The starting design was a helical minibinder of 82 residues, set against a phytocyanin domain-containing protein from Dioscorea. All structures and binding outcomes described here were computed, and none was measured.

Target sequence: MESHFSRVFFFLLTISFTIMVDSHHTEAIEYTVGDSDRWSTGINYLEWSQKYNFTVGDILVFKYVLSQHNVYQVTETTFRSCDMTSGIISIHLSGNDRIELKEPTKYWFICTTKGHCKGGMRFGITVAESNHGEEEAPPSDYTTSTSSGDSSQ

Starting design: MDRELERLIRRLERKERRFVEFLSKFFDEEDLKKYVRRYLRRRAEGDSGEMLSFIDQLLQLAESMSSSDYEELKRIRRRFRQ

The binder's fourth helix made much of the interface. Its Ser53, Phe54 and Gln57 lay along the target's stretch from Gly42 to Glu47, while Leu61, Glu63 and Ser64 met the region around Phe79, Arg80 and Arg122. From the third helix, Tyr35, Arg38 and Arg42 faced the target loop bearing Asp37 and Thr41, and Asp31 reached the target's His116. The binder's Phe26, Phe27 and Leu58 gathered around the target's Gly119.

Each trial was compared with the baseline, the best design up to that point.

## Trial 1: R42K/S64M

R42K/S64M gave a large predicted loss. The binder's Arg42 had formed a salt bridge with the target's Asp37, but lysine, despite its charge, found no stable partner. Ser64 had fitted against the target's Ser81 and Lys118 and hydrogen-bonded to Arg122, whereas methionine lay against Arg80 instead. Either lost polar link could have contributed.

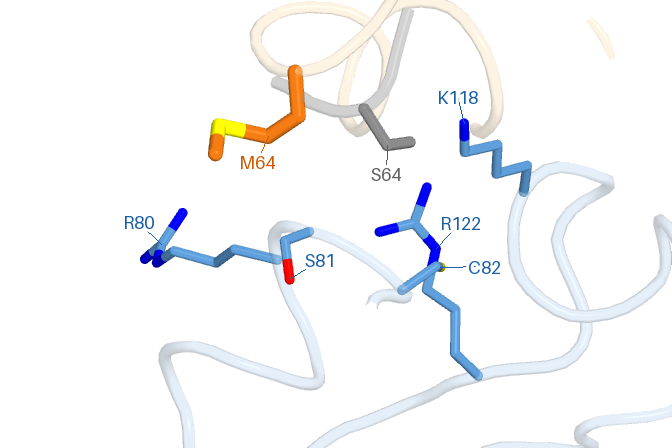
S64M, with the old side chain in gray, the new one in orange, and target residues including Arg80, Ser81 and Arg122 in blue. These views use one predicted model apiece and draw its polar contacts as dashes; some don't hold up in repeat predictions, and the text doesn't count them.

## Trial 2: Q57L/L61V

With Q57L/L61V, predicted affinity was far lower, and the binder could not be placed reliably. Its Gln57 had hydrogen-bonded to the target backbone at Ile43, Tyr45 and Leu46, which a leucine side chain cannot do. Valine also had less reach than Leu61, which had touched the target's Leu46, Phe79 and Arg122.

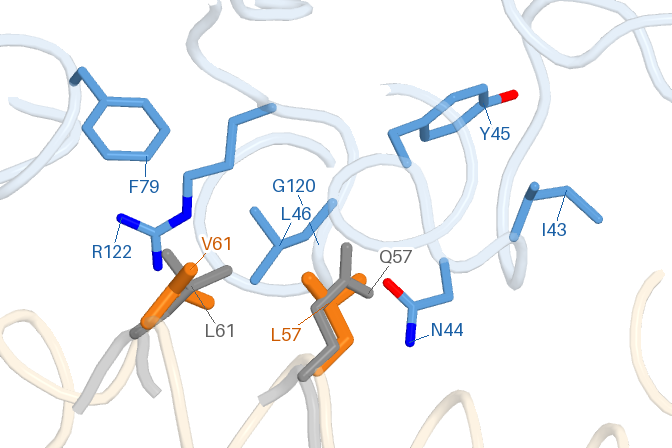
Q57L/L61V beside the target's Ile43 to Leu46, Phe79 and Arg122.

## Trial 3: R38N/S64K

The R38N/S64K variant was predicted to bind much more weakly. Its position on the target was uncertain, so only the old contacts offered clues. Asparagine was probably too short to replace the binder's Arg38, which had reached the target's Thr41 backbone and Ile43. Lys64 may have brought unwelcome positive charge near the target's Lys118 and Arg122.

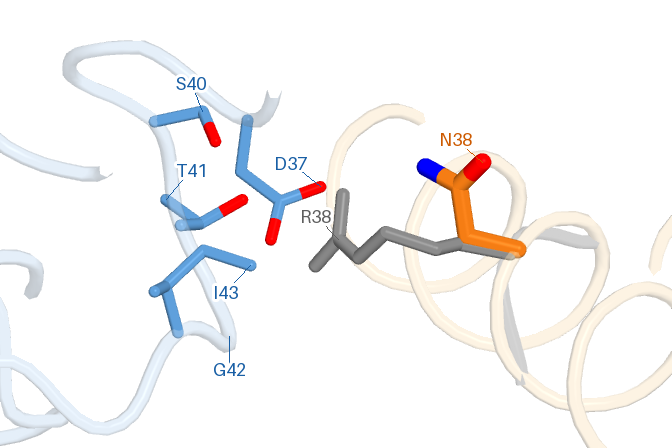
R38N laid onto the earlier design's pose, near the target's Thr41 and Ile43.

## Trial 4: S53N/L61W

S53N/L61W produced a large predicted loss, with no dependable binding geometry. The binder's Ser53 had hydrogen-bonded to the target's Asn44 and Glu47, and the longer asparagine may have spoiled that spacing. Tryptophan may also have been too bulky for the place Leu61 held among the target's Leu46, Phe79 and Arg122.

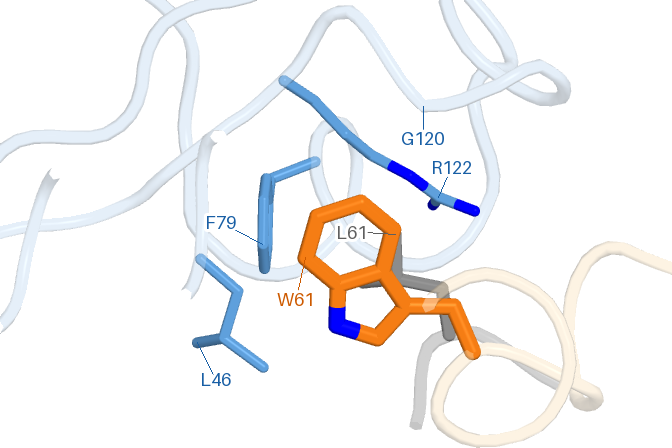
L61W with the target's Leu46, Phe79 and Arg122.

## Trial 5: S53L/S64D

For S53L/S64D, predicted affinity fell sharply. Leu53 kept the backbone hydrogen bond to the target's Asn44 but lost serine's side-chain bonds to Asn44 and Glu47. Asp64 stayed against the target's Ser81 and formed a salt bridge with Arg122, while losing contact with Lys118. An attractive new charge pair was thus no guarantee of a predicted gain.

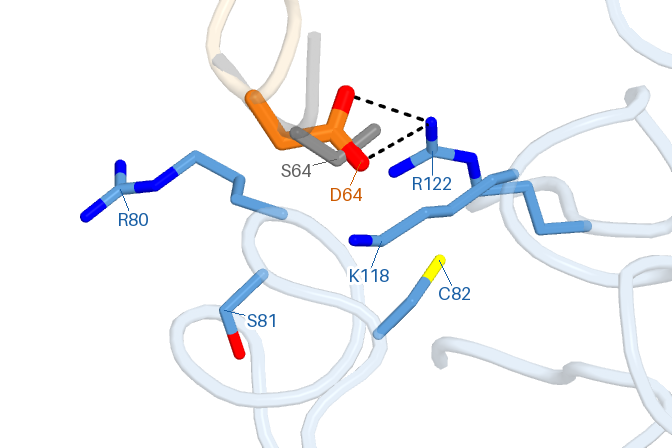
S64D among the target's Ser81, Lys118 and Arg122.

## Trial 6: Y35R/R38K

Y35R/R38K lowered predicted affinity greatly and left the docking unresolved. The binder's Tyr35 had covered the target's Gly42. Glycine leaves its backbone exposed, which suits a flat ring and probably suited a flexible arginine less well. Lysine may also have failed to reproduce Arg38's hydrogen bond to the backbone of the target's Thr41.

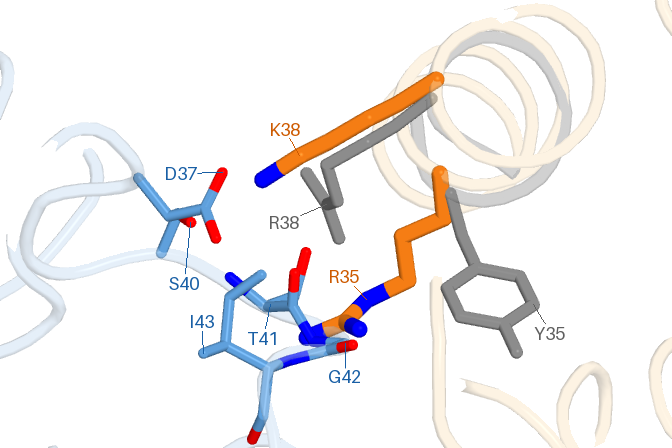
Y35R/R38K laid onto the earlier design's pose, by the target's Thr41, Gly42 and Ile43.

## Trial 7: L58N/E63Q

L58N/E63Q was predicted to bind far more weakly. Leu58 had rested on the target's Gly119, but asparagine only grazed Lys118, Gly119 and Gly120. The binder's neighbouring Gln57 also lost its hydrogen bonds to the target's Tyr45 and Leu46 backbone, suggesting that the leucine had helped seat the helix. Gln63 still touched the target's Arg80, though without glutamate's complementary charge.

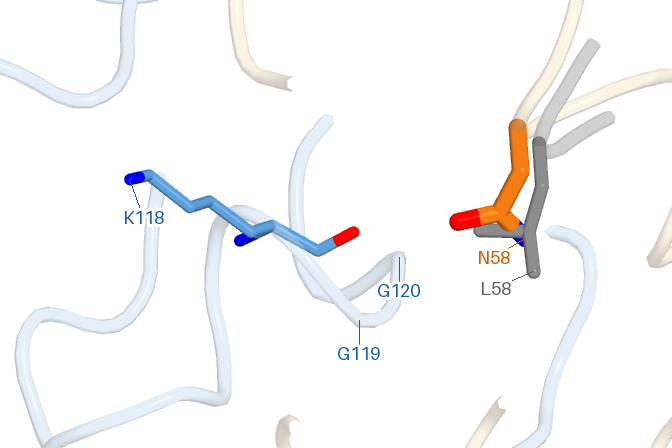
L58N facing the target's Lys118, Gly119 and Gly120.

## Trial 8: K34R/L61Q

K34R/L61Q gave a predicted gain and became the baseline. In the third helix, Arg34 settled against the target's Gln68, which lysine had only brushed. Gln61 gave up leucine's contacts with the target's Leu46 and Phe79 but hydrogen-bonded to Arg122 through both side chain and backbone. The binder's Gln57 meanwhile traded a bond to the target's Leu46 backbone for one to Gly120. Either mutation, or both, could have supplied the benefit.

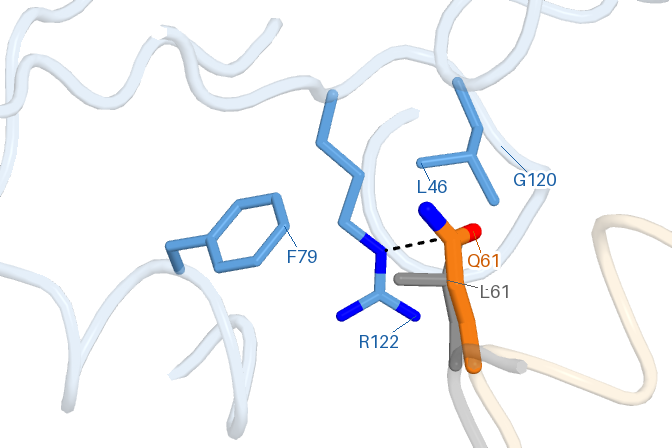
L61Q with the target's Leu46, Phe79, Gly120 and Arg122.

## Trial 9: S53A/Q57E

S53A/Q57E brought a large predicted loss, and no trustworthy complex emerged. Alanine removed the hydroxyl that had bonded to the target's Asn44 and Glu47. Glutamate kept the shape of Gln57 but could not donate a hydrogen bond to a backbone carbonyl, a likely handicap where glutamine had engaged the main chain of the target's Gly120.

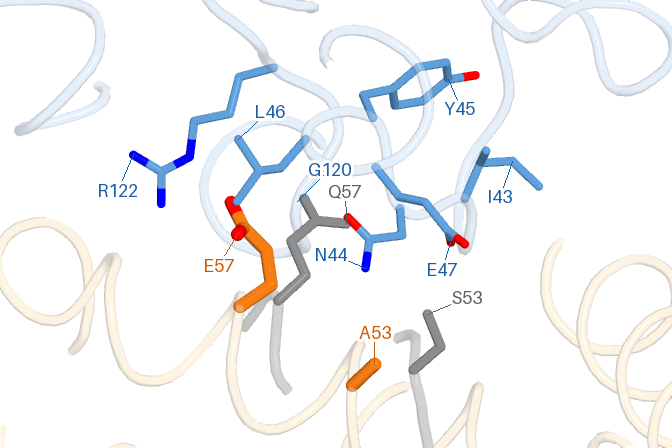
S53A/Q57E near the target's Asn44, Leu46, Glu47 and Gly120.

## Trial 10: F27W/F54Y

With F27W/F54Y, predicted affinity was higher, and both mutations joined Arg34 and Gln61 in the baseline. Phe27, in a binder loop, had touched the target's Thr41, His116 and Gly119, whereas tryptophan lay over Thr41 and Gly42. Tyr54 extended phenylalanine's contact with Gly42 to Ile43 and Asn44, and hydrogen-bonded to the Gly119 backbone. Its hydroxyl plausibly let one ring link two parts of the target, though the pair's effects could not be separated.

Nearby, the binder's Asp31 gained a hydrogen bond to the target's Thr41, and Gln57 switched back from Gly120 to Leu46. The binder's Arg38 lost its bond to Thr41, and Ser53 its side-chain bond to Asn44.

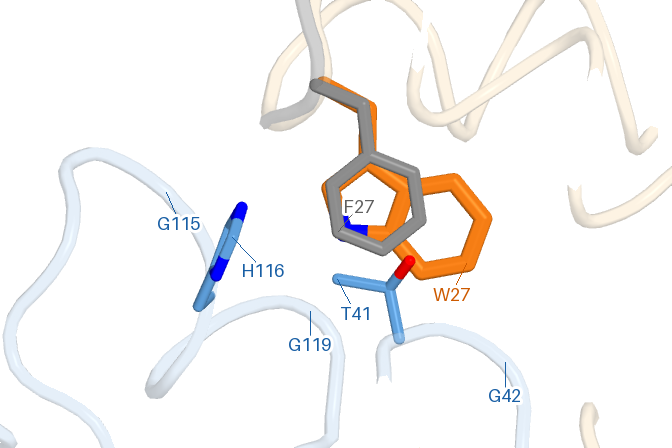
F27W with the target's Thr41, Gly42, His116 and Gly119.

## Trial 11: Y54W/L58V

The Y54W/L58V variant was predicted to bind much more weakly, and its placement was unreliable. Tryptophan lacked the hydroxyl that had reached the target's Gly119, and may have been too broad to lie along Gly42 to Asn44. Valine, shorter than Leu58 and less comfortable in a helix, may have loosened the fit against the same Gly119.

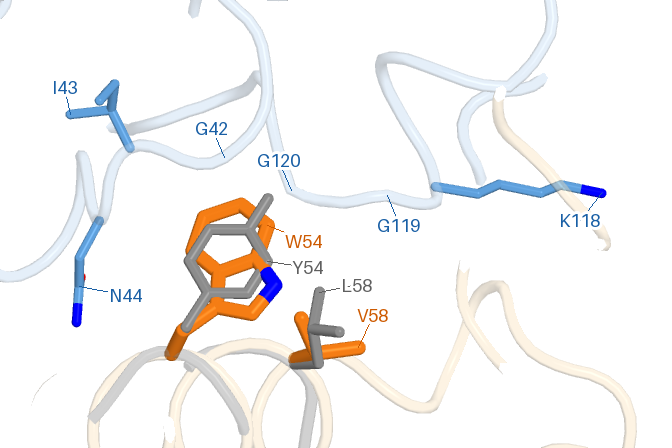
Y54W/L58V near the target's Gly42 to Asn44 and Gly119.

## Trial 12: F26L/D31H

F26L/D31H left predicted affinity about the same, and the baseline stood. Phe26, in the second helix, had covered the target's Gly115, Lys118 and Gly119, while leucine touched only Lys118. His31 stayed against the target's Thr41 and His116 without aspartate's hydrogen bonds, and the binder's Ser64 lost contact with Lys118. These thinner contacts did not explain the unchanged prediction.

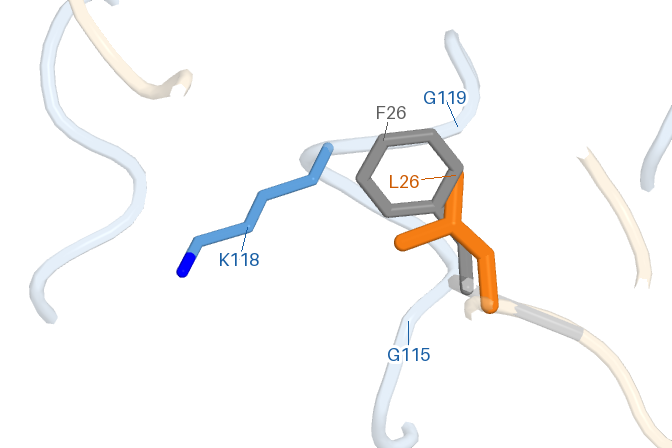
F26L beside the target's Gly115, Lys118 and Gly119.

## Trial 13: Y35F/Q61L

Y35F/Q61L made no appreciable difference to predicted binding and was not carried forward. Phe35 covered the target's Gly42 as tyrosine had, suggesting that the hydroxyl was dispensable. Leu61 lost the side-chain bond to the target's Arg122, kept the backbone one, and recovered Leu46 and Phe79, perhaps an even exchange. The binder's Ser53 regained its side-chain bond to Asn44, while Ser64 slipped off Lys118. This result cautioned against crediting Gln61 alone in trial 8.

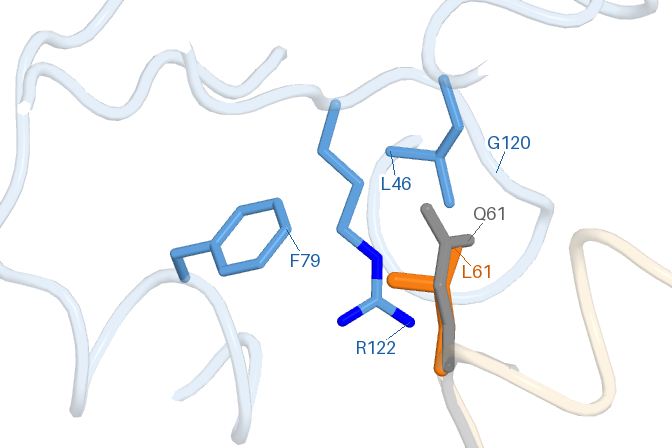
Q61L with the target's Leu46, Phe79 and Arg122.

## Trial 14: F26K/E63Q

After F26K/E63Q, predicted affinity was far lower and the binder's orientation was unclear. Lysine replaced the nonpolar Phe26 with a positive charge that may have been repelled by the target's Lys118. Glutamine removed the charge behind the salt bridge that the binder's Glu63 by then made with the target's Arg80.

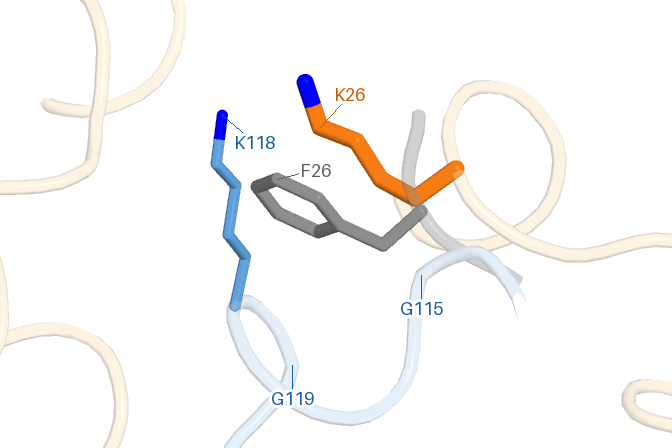
F26K near the target's Gly115, Lys118 and Gly119.

## Trial 15: R34Y/R38K

R34Y/R38K resulted in a large predicted loss. In this baseline, Arg34 only skimmed the target's Ser40, Thr41 and Gln68, and tyrosine made firmer contact with Ser40. Lys38 kept arginine's contact with the target's Ile43 and added a salt bridge to Asp37. The contacts looked favorable and did not account for the outcome.

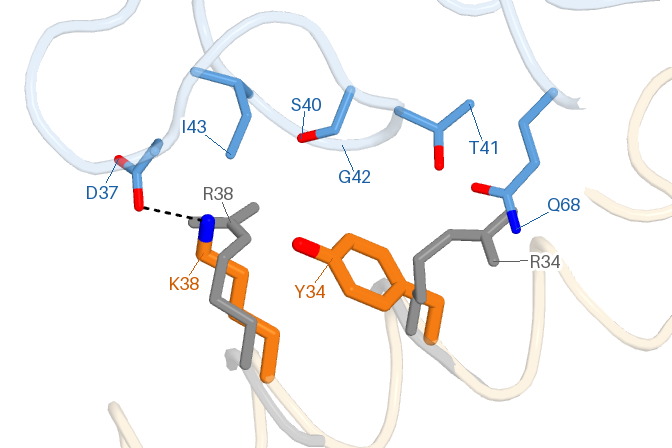
R34Y/R38K with the target's Asp37, Ser40, Ile43 and Gln68.

## Trial 16: W27H/Y54Q

W27H/Y54Q was predicted to bind far more weakly, with no well-defined pose. Histidine offered a much smaller ring than Trp27 to the target's Thr41 and Gly42, and glutamine removed Tyr54's ring altogether. Both could still form hydrogen bonds, so the likelier problem was the loss of broad, flat surface over this target loop.

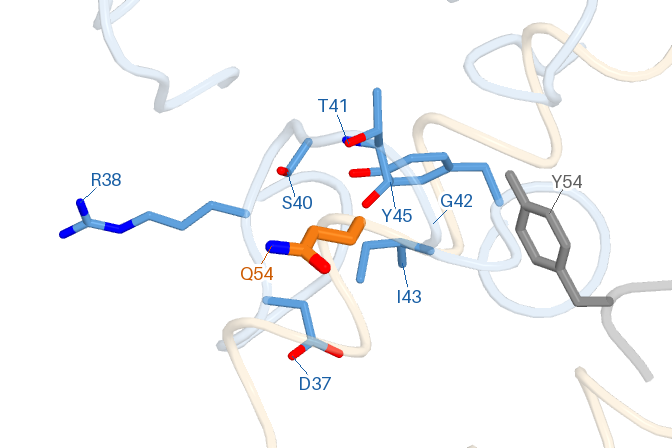
Y54Q laid onto the earlier design's pose, near the target's Thr41, Gly42 and Ile43.

## Trial 17: F26T/L58N

F26T/L58N caused a steep drop in predicted affinity, and the complex could not be modelled with confidence. The binder's Phe26 and Leu58 had both covered the target's Gly119. Smaller polar residues probably left that patch poorly enclosed, consistent with the predicted losses in trials 7 and 14.

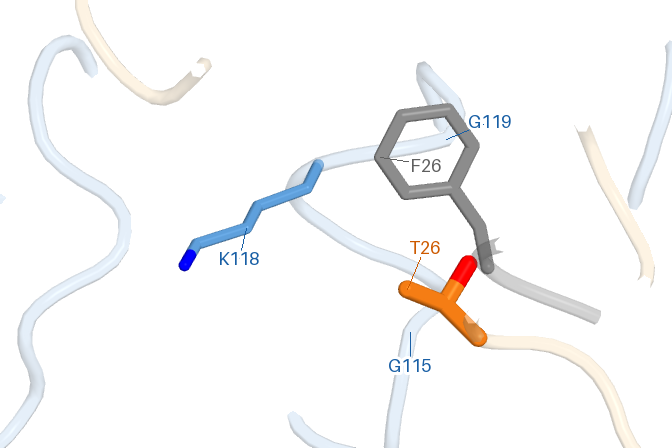
F26T facing the target's Gly115, Lys118 and Gly119.

## The resulting design

The best design was the baseline from trial 10, carrying F27W/K34R/F54Y/L61Q. It was predicted to bind much more tightly than the starting design, and its interface was modelled with confidence.

Final sequence: MDRELERLIRRLERKERRFVEFLSKFWDEEDLKRYVRRYLRRRAEGDSGEMLSYIDQLLQQAESMSSSDYEELKRIRRRFRQ

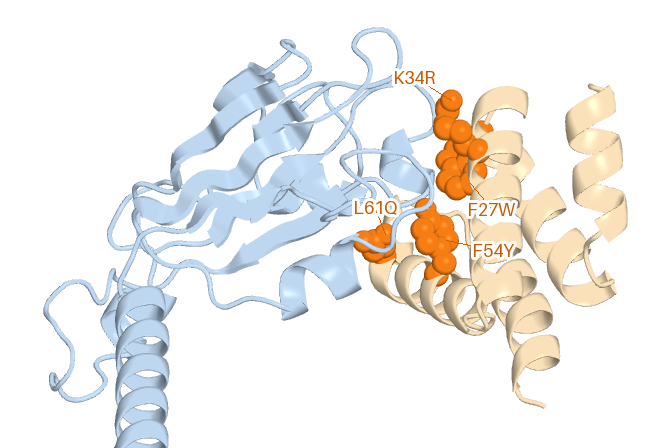
The whole final complex, with the target pale blue, the binder pale orange, and side chains that differ from the start as orange spheres.

## What this target wants

Because mutations came in pairs, the preferences at single positions are inferences. Above all, the predictions favor aromatic and nonpolar cover over the target's exposed Gly42 and Gly119. On the binder, that means large rings at 27 and 54, preferably tryptophan and tyrosine, with Tyr54 bonding to the Gly119 backbone. It also means tyrosine or phenylalanine at 35, phenylalanine or leucine at 26, and leucine at 58.

Around that core, the predictions favor the binder's Gln57 for bonding to the target backbone, and small serines at 53 and 64, beside the target's Asn44 and Arg122. They support keeping Arg42 opposite the target's Asp37, Glu63 opposite Arg80, and Arg38 against Ile43. Arg34 accompanied a predicted gain, though its final contacts were faint. There appears to be latitude at binder position 61, for glutamine or leucine, and at 31, for aspartate or histidine.

The predictions argue against small polar or charged replacements in the nonpolar cover, tryptophan at 54 or 61, valine at 58 or 61, and lysine in place of the interface arginines. Added salt bridges appeared in two variants with large predicted losses, so a new charge pair is a poor reason to disturb a side chain that already fits.